The target was the bacterial putative septation protein SpoVG.

Target sequence: MDITEVRISLRSDAKLKAFVSITFDNCFVIRGLKIIQGANGIFVAMPSRKRKDGEYQDIAHPINNETRRWMEEIILSKYQEVLAASEGTPPSSSSEDDEEGEDSETPPHAVQADKNRGR

Starting nanobody, numbered sequentially along its chain: EVQLVESGGGLVQPGGSLTLSCAASGFTSRPFLLAWYRQAPGKKRELVAGINHYGRTFYADSVKGRFTISRDNAKNSVYLQMNSLRAEDTAVYYCAALAFTGDYRDSEFYWGQGTLVTVSS

This is the structural model for those sequences.
């Protein structure tokens, strides 16, 4: 299984640095990954969705550390490439950044204060 | 304990060539990206070229076609061949490595001391 494409959509934000999509073997795409500024550096967050109980659940993710590191190394290397290509021009807001219906900026462990808000 | 040691800088005429070298050692988690950055006086440090662990290379637009990054895994080294040098290439060039830190998934850059390249008549 190979990653055959990584798409990086840069954000002008202190924490959410980019949206990411990855294509495996030229035939399967995962969207909604994010690059997040953590306390000690940048990391990759897996796509997730908010459940009815207000908690977030990853919907696509590696199941072992070796696969997670492999994915993250490729993604974070591509991020540096894209970042360098954009340094003469500010990243523009593009519609790709909004393709997820909820493009949550919430860090993976951030608690939304509106728990029990109802819908 | 992590060391990145650059060499090969110097004074060169416009249109000339230089090769920069960087020896990397002391990493507990192997770097997944090796890169060259440069910083001219009064300017921000900028990427020049990168090569990831899987062999993919990339370049700043200002150096494409003139500079080539390469690596030698046996010597744990990364190189920058600089051709057709111009006055605007004058800068301190830094070797950089990106690697994961500790048990957490955060990644961090490690930097060498820099080597000066001066392009002047």

Nothing was tested in the laboratory; all structures and all effects on binding were computational predictions.

The first variant carried F100W in CDR3, where the phenylalanine lay against E72, E73 and L76 of a target helix. The swap was predicted to improve binding, and the variant became the parent for the next swap. Tryptophan kept these contacts and added a hydrogen bond to E73, although the pose shifted and binder S107 lost its backbone pairing with target I42. The indole probably suited this partly acidic patch because it combines a broad ring with a hydrogen-bond donor.

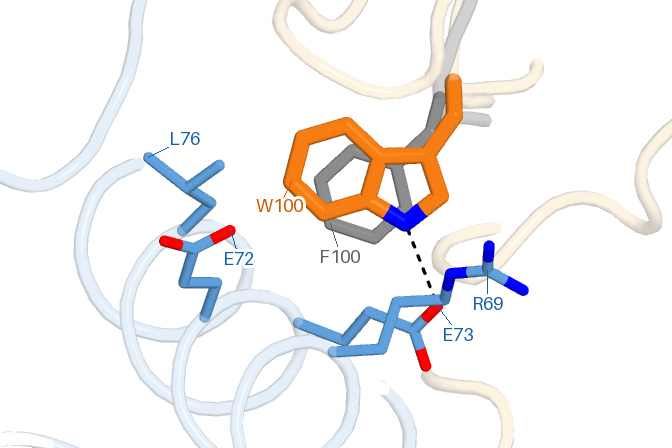
F100W beside target R69, E72, E73 and L76, with the old side chain in gray, the new one in orange and target residues in blue. In every panel, a dashed line is a polar contact in that particular model; the text counts only contacts that most of the models share.

G102P replaced a CDR3 glycine that had no persistent contact with the target. Predicted affinity was essentially unchanged, and the parent was kept. Proline found no partner either, though the pose moved and binder L98 reached target L83. The loop apparently tolerated a stiffer residue here without profiting from it.

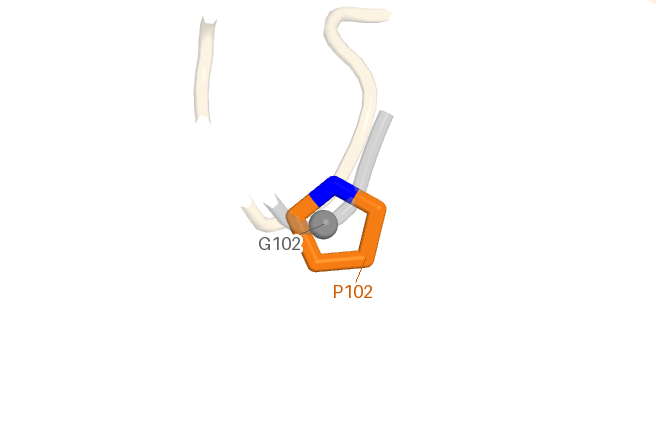
G102P, with the old binder superposed on the new pose and no target residue near enough to draw.

D106E lengthened a CDR3 side chain that rested on N40 and G41 in a target loop. Predicted affinity rose, and the swap was carried forward. Glutamate also touched target G38 and formed hydrogen bonds to the backbone of A39, N40 and G41. In the shifted pose, binder S107 regained its backbone pairing with target I42, and binder E108 met target N40. The extra methylene probably brought the carboxylate within reach of the loop's amide groups.

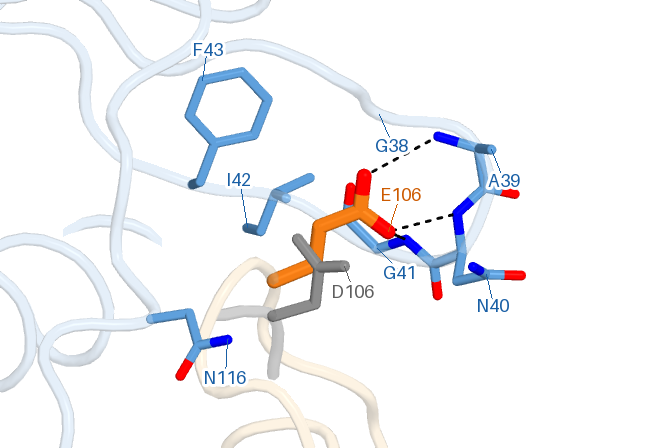
D106E with target G38, A39, N40, G41, I42, F43 and N116.

In CDR1, L33V shortened a leucine that sat against target S77 and Q80. The variant was predicted to impair binding severely and was discarded. Valine still touched both residues, but binder Y54 lost target W70 and its hydrogen bond to E73, and binder W100 exchanged target L76 for R69. New contacts from binder Y37 and F58 to target Q80 did not compensate. The shorter, β-branched side chain may have altered how the neighbouring loops sat on the helix.

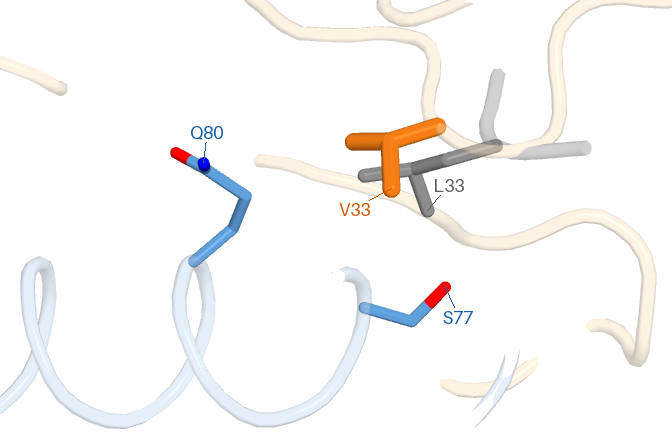
L33V with target S77 and Q80.

Y54N changed a CDR2 tyrosine that lay across target W70 and I74 and hydrogen-bonded to E73. Predicted affinity fell sharply, so tyrosine stayed. Asparagine made no lasting contact, and binder W100 again traded target L76 for R69, while binder H53 moved against target E73. Although able to form hydrogen bonds, asparagine was presumably too short to reach the helix and had no ring to cover its nonpolar patch.

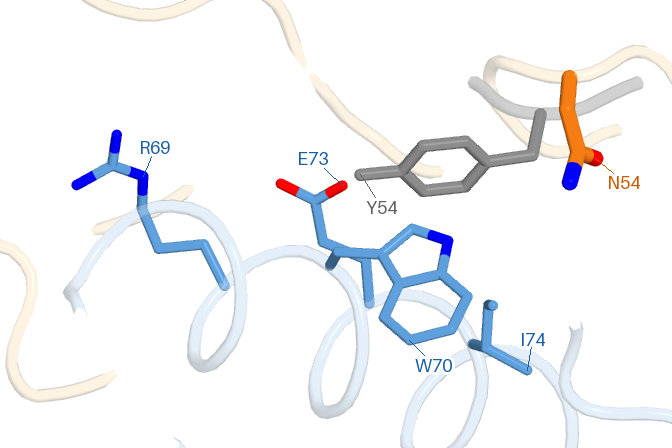
Y54N with target R69, W70, E73 and I74.

The next swap, F109P, concerned a CDR3 ring that leaned on target Q80. A large fall in predicted affinity followed, and the parent was retained. Proline did not engage the target, and binder Y104 lost target R69. Binder Y37 and H53 gained hydrogen bonds to target Q80 and E73, respectively, and binder E106 reached target F43. Both the missing ring and the constraint that proline places on the backbone could have contributed to the fall.

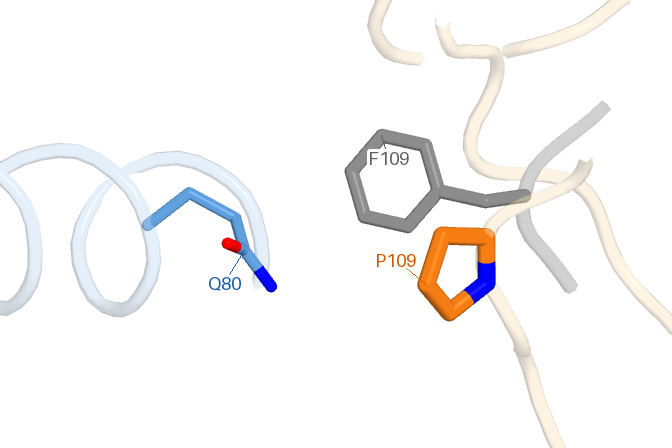
F109P with target Q80.

F32K put lysine in place of a CDR1 phenylalanine that contacted target E73 and L76. It was predicted to impair binding greatly and was not kept. The complex could not be modelled reliably, leaving no contacts to interpret. Lysine might seem a natural partner for E73, but the ring's cover of nonpolar L76 plausibly mattered more than a matching charge.

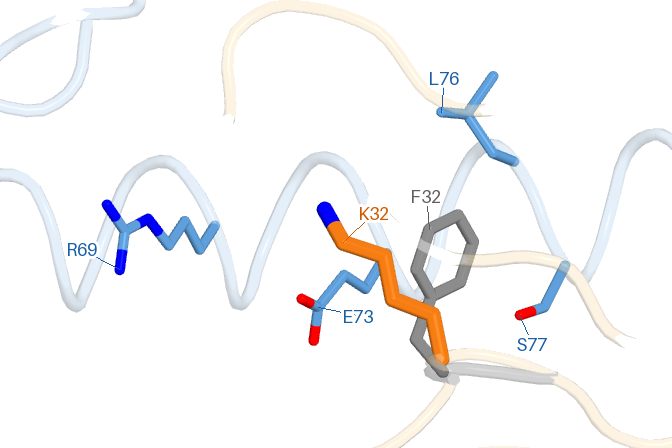
F32K, with the variant superposed on the parent's pose beside target R69, E73, L76 and S77.

H53S/S107A combined swaps in CDR2 and CDR3. H53 had no stable target contact, whereas S107 bonded to the backbone of target I42 through both its own backbone and its hydroxyl. Predicted affinity rose, making this variant the new parent. S53 remained without a partner, A107 kept the backbone pairing, and binder Y54 now also packed against target E73. The hydroxyl at 107 thus appeared dispensable, and a smaller residue at 53 may have let Y54 settle, but neither swap was tried alone and neither could be credited separately.

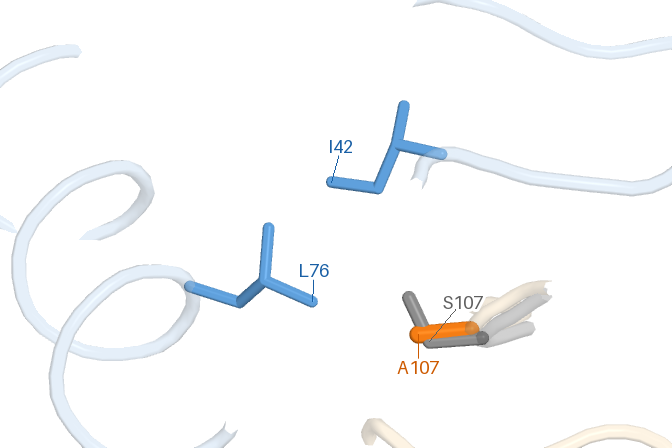
S107A with target I42 and L76.

F32I/W100R altered two aromatic residues that both touched target E73 and L76, with W100 also contacting E72 and hydrogen-bonding to E73. The pair was predicted to impair binding and was set aside. I32 kept the contacts of F32, while R100 formed salt bridges with target E72 and E73 but left L76 and came near the positive charge of R69. Among other rearrangements, binder L33 lost target S77 and binder Y104 lost R69. Repulsion and lost packing may have outweighed the salt bridges, although this variant could not separate the two swaps.

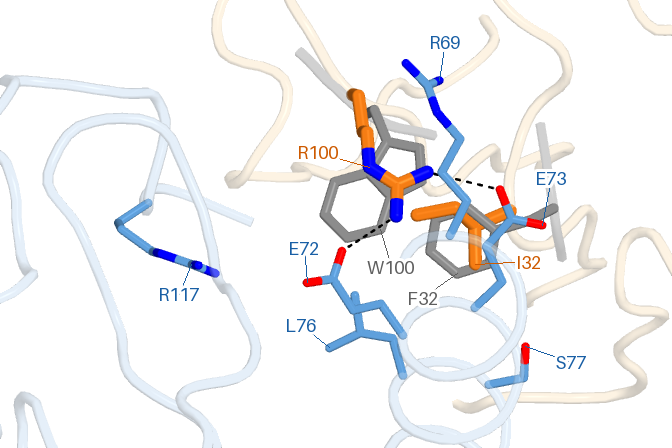
F32I/W100R with target R69, E72, E73, L76, S77 and R117.

F32I/E106Y changed the same CDR1 ring over target E73 and L76, together with the glutamate that held the target loop from G38 to G41. Predicted affinity fell, and the parent stood. I32 again kept its helix contacts. Y106 touched target N40, G41, F43, D114 and R117 and hydrogen-bonded to D114, but the bonds to the loop backbone were gone. Binder L33 and Y54 also lost packing against target S77 and E73, respectively, so the cost could have arisen at either site.

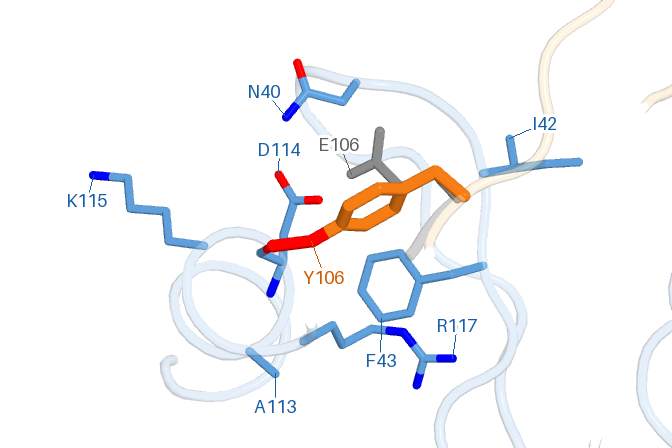
E106Y with target N40, I42, F43, A113, D114, K115 and R117.

In CDR2, N52S/Y54A trimmed an asparagine that touched target S77 and the tyrosine that engaged target W70, E73 and I74. This combination was predicted to impair binding and was dropped. S52 only grazed S77, and A54 had no persistent partner. Removal of the ring was a likely cause, given the result with Y54N, although N52S may have contributed.

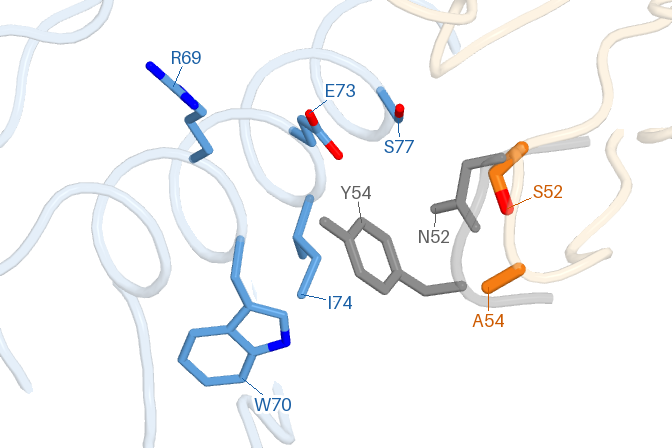
N52S/Y54A with target R69, W70, E73, I74 and S77.

L98V/A107K involved two CDR3 residues, the leucine resting on target L76 and the alanine paired with the backbone of target I42. Predicted affinity fell steeply, and neither swap was adopted. No dependable binding geometry emerged, so contacts could not explain the result. Weaker packing at 98 and crowding by a long, charged side chain at 107 were both possible.

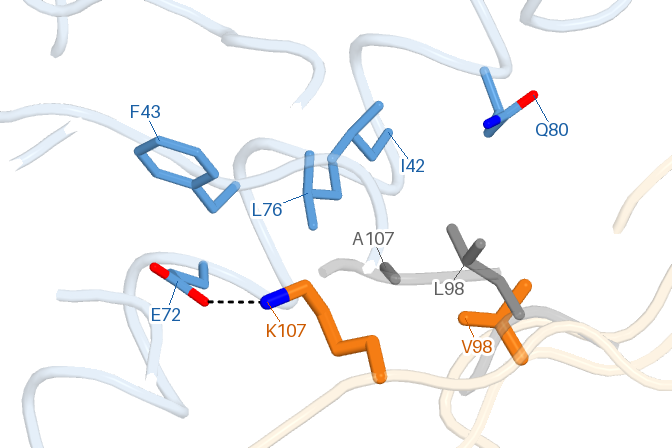
L98V/A107K with target I42, F43, E72, L76 and Q80.

Also in CDR3, R105Y/F109H replaced an arginine whose backbone bonded to target R117 and the phenylalanine on target Q80. The swaps were predicted to impair binding, leaving the parent in place. Y105 lay against target F43, A113 and R117 and bonded to the A113 backbone, binder H109 hydrogen-bonded to Q80, and binder E106 reached F43. These added contacts did not account for the loss, though histidine may have packed less well than phenylalanine.

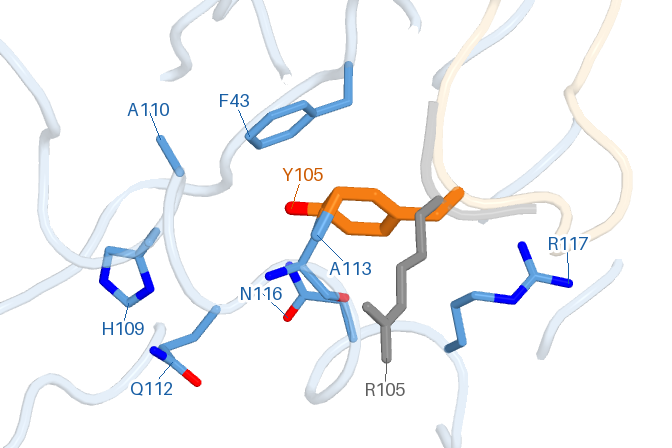
R105Y with target F43, H109, A110, Q112, A113, N116 and R117.

F32I was then made alone, at the ring covering target E73 and L76. Predicted affinity fell, and phenylalanine was retained. Isoleucine touched the same residues and binder S53 gained a hydrogen bond to E73, but binder L33 and N52 lost target S77, and binder Y54 no longer packed against E73. The flat ring therefore seemed to help seat its neighbours. This swap could have been enough to explain the losses in both earlier pairs containing it, leaving the effects of W100R and E106Y unresolved.

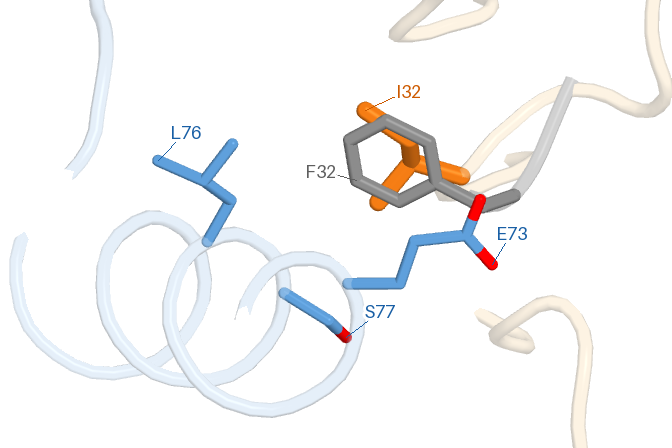
F32I with target E73, L76 and S77.

F32K was revisited in the parent that now carried H53S/S107A, where F32 still lay on target E73 and L76. Once more it was predicted to impair binding severely and was rejected. The binder again could not be placed with confidence. Taken with F32I, this suggested that the site preferred an aromatic ring, accepted an aliphatic group at a cost, and tolerated lysine poorly.

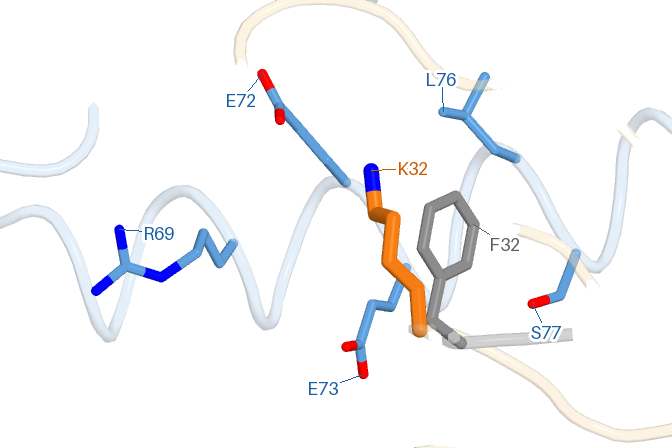
F32K with target R69, E72, E73, L76 and S77.

A107V enlarged the CDR3 alanine whose backbone paired with target I42. Predicted affinity fell, so alanine remained. Valine preserved the pairing and reached target L76, but binder W100 lost L76 and touched target R69 instead. The branched side chain probably competed with tryptophan for the same surface, displacing a more useful contact.

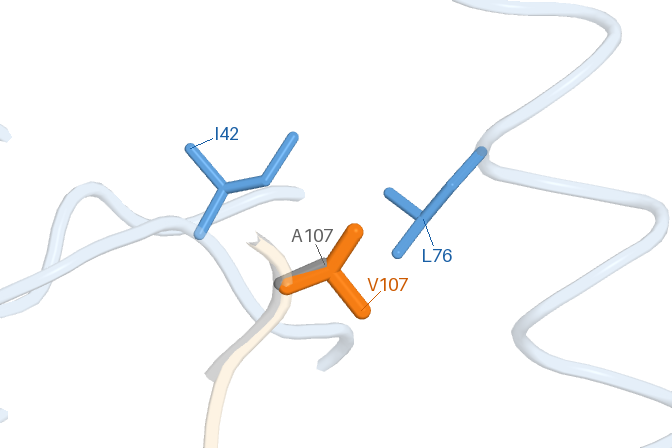
A107V with target I42 and L76.

E106M exchanged the glutamate that touched target G38, N40 and G41 and bonded to the loop backbone for an uncharged residue of similar length. Predicted affinity held about level, and the parent was kept. Methionine lost the hydrogen bonds but preserved the packing and added target F43. Nonpolar contact may have replaced the polar bonds, suggesting that reach mattered more than charge in the earlier gain from D106E.

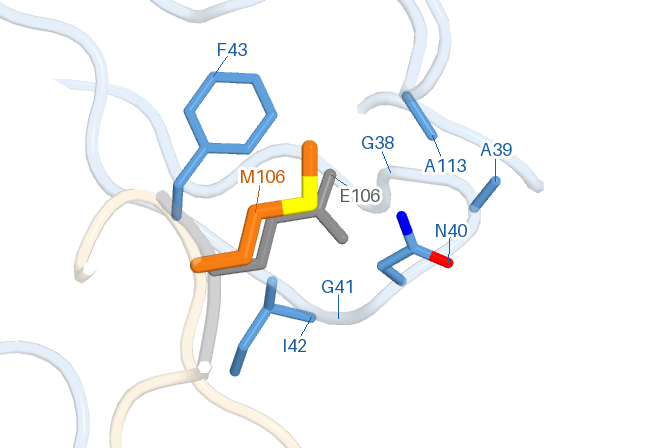
E106M with target G38, A39, N40, G41, I42, F43 and A113.

The best design overall carried H53S/F100W/D106E/S107A. Its predicted affinity was far above that of the starting nanobody, and its interface was modelled with confidence.

Final sequence: EVQLVESGGGLVQPGGSLTLSCAASGFTSRPFLLAWYRQAPGKKRELVAGINSYGRTFYADSVKGRFTISRDNAKNSVYLQMNSLRAEDTAVYYCAALAWTGDYREAEFYWGQGTLVTVSS

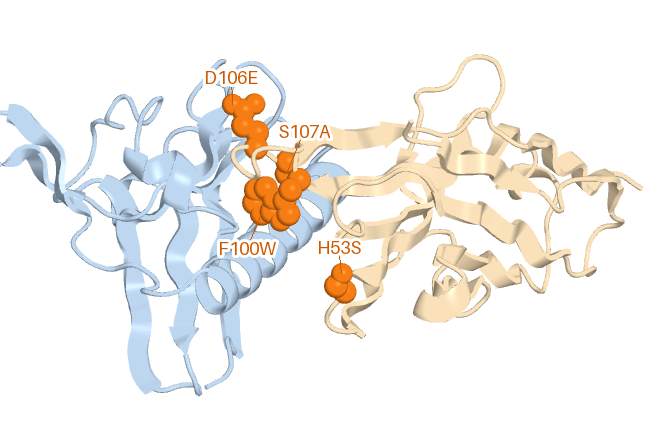
The whole final complex, with the target in pale blue, the binder in pale orange and side chains that differ from the start as orange spheres.

Taken together, the predictions favored a binder that covered the target helix from R69 to A84 with large aromatic and nonpolar side chains. The core comprised binder F32 over target E73 and L76, binder Y54 over target W70 and I74, and binder W100 over target E72, E73 and L76, with the latter two also hydrogen-bonding to E73. Further along, target Q80 was best served by leucine at binder position 33 and phenylalanine at 109. At the adjoining target loop and strand, the predictions favored a long, flexible side chain at binder position 106, either glutamate or methionine, and a small one at 107 whose backbone paired with target I42.

The predictions disfavored replacing the rings at 32 and 54 with smaller or charged residues, placing proline at 109, and introducing β-branched side chains at 32, 33 or 107. Extra salt bridges or peripheral contacts were no guarantee of higher predicted affinity. The successful variants made modest changes that left the aromatic packing on the helix intact.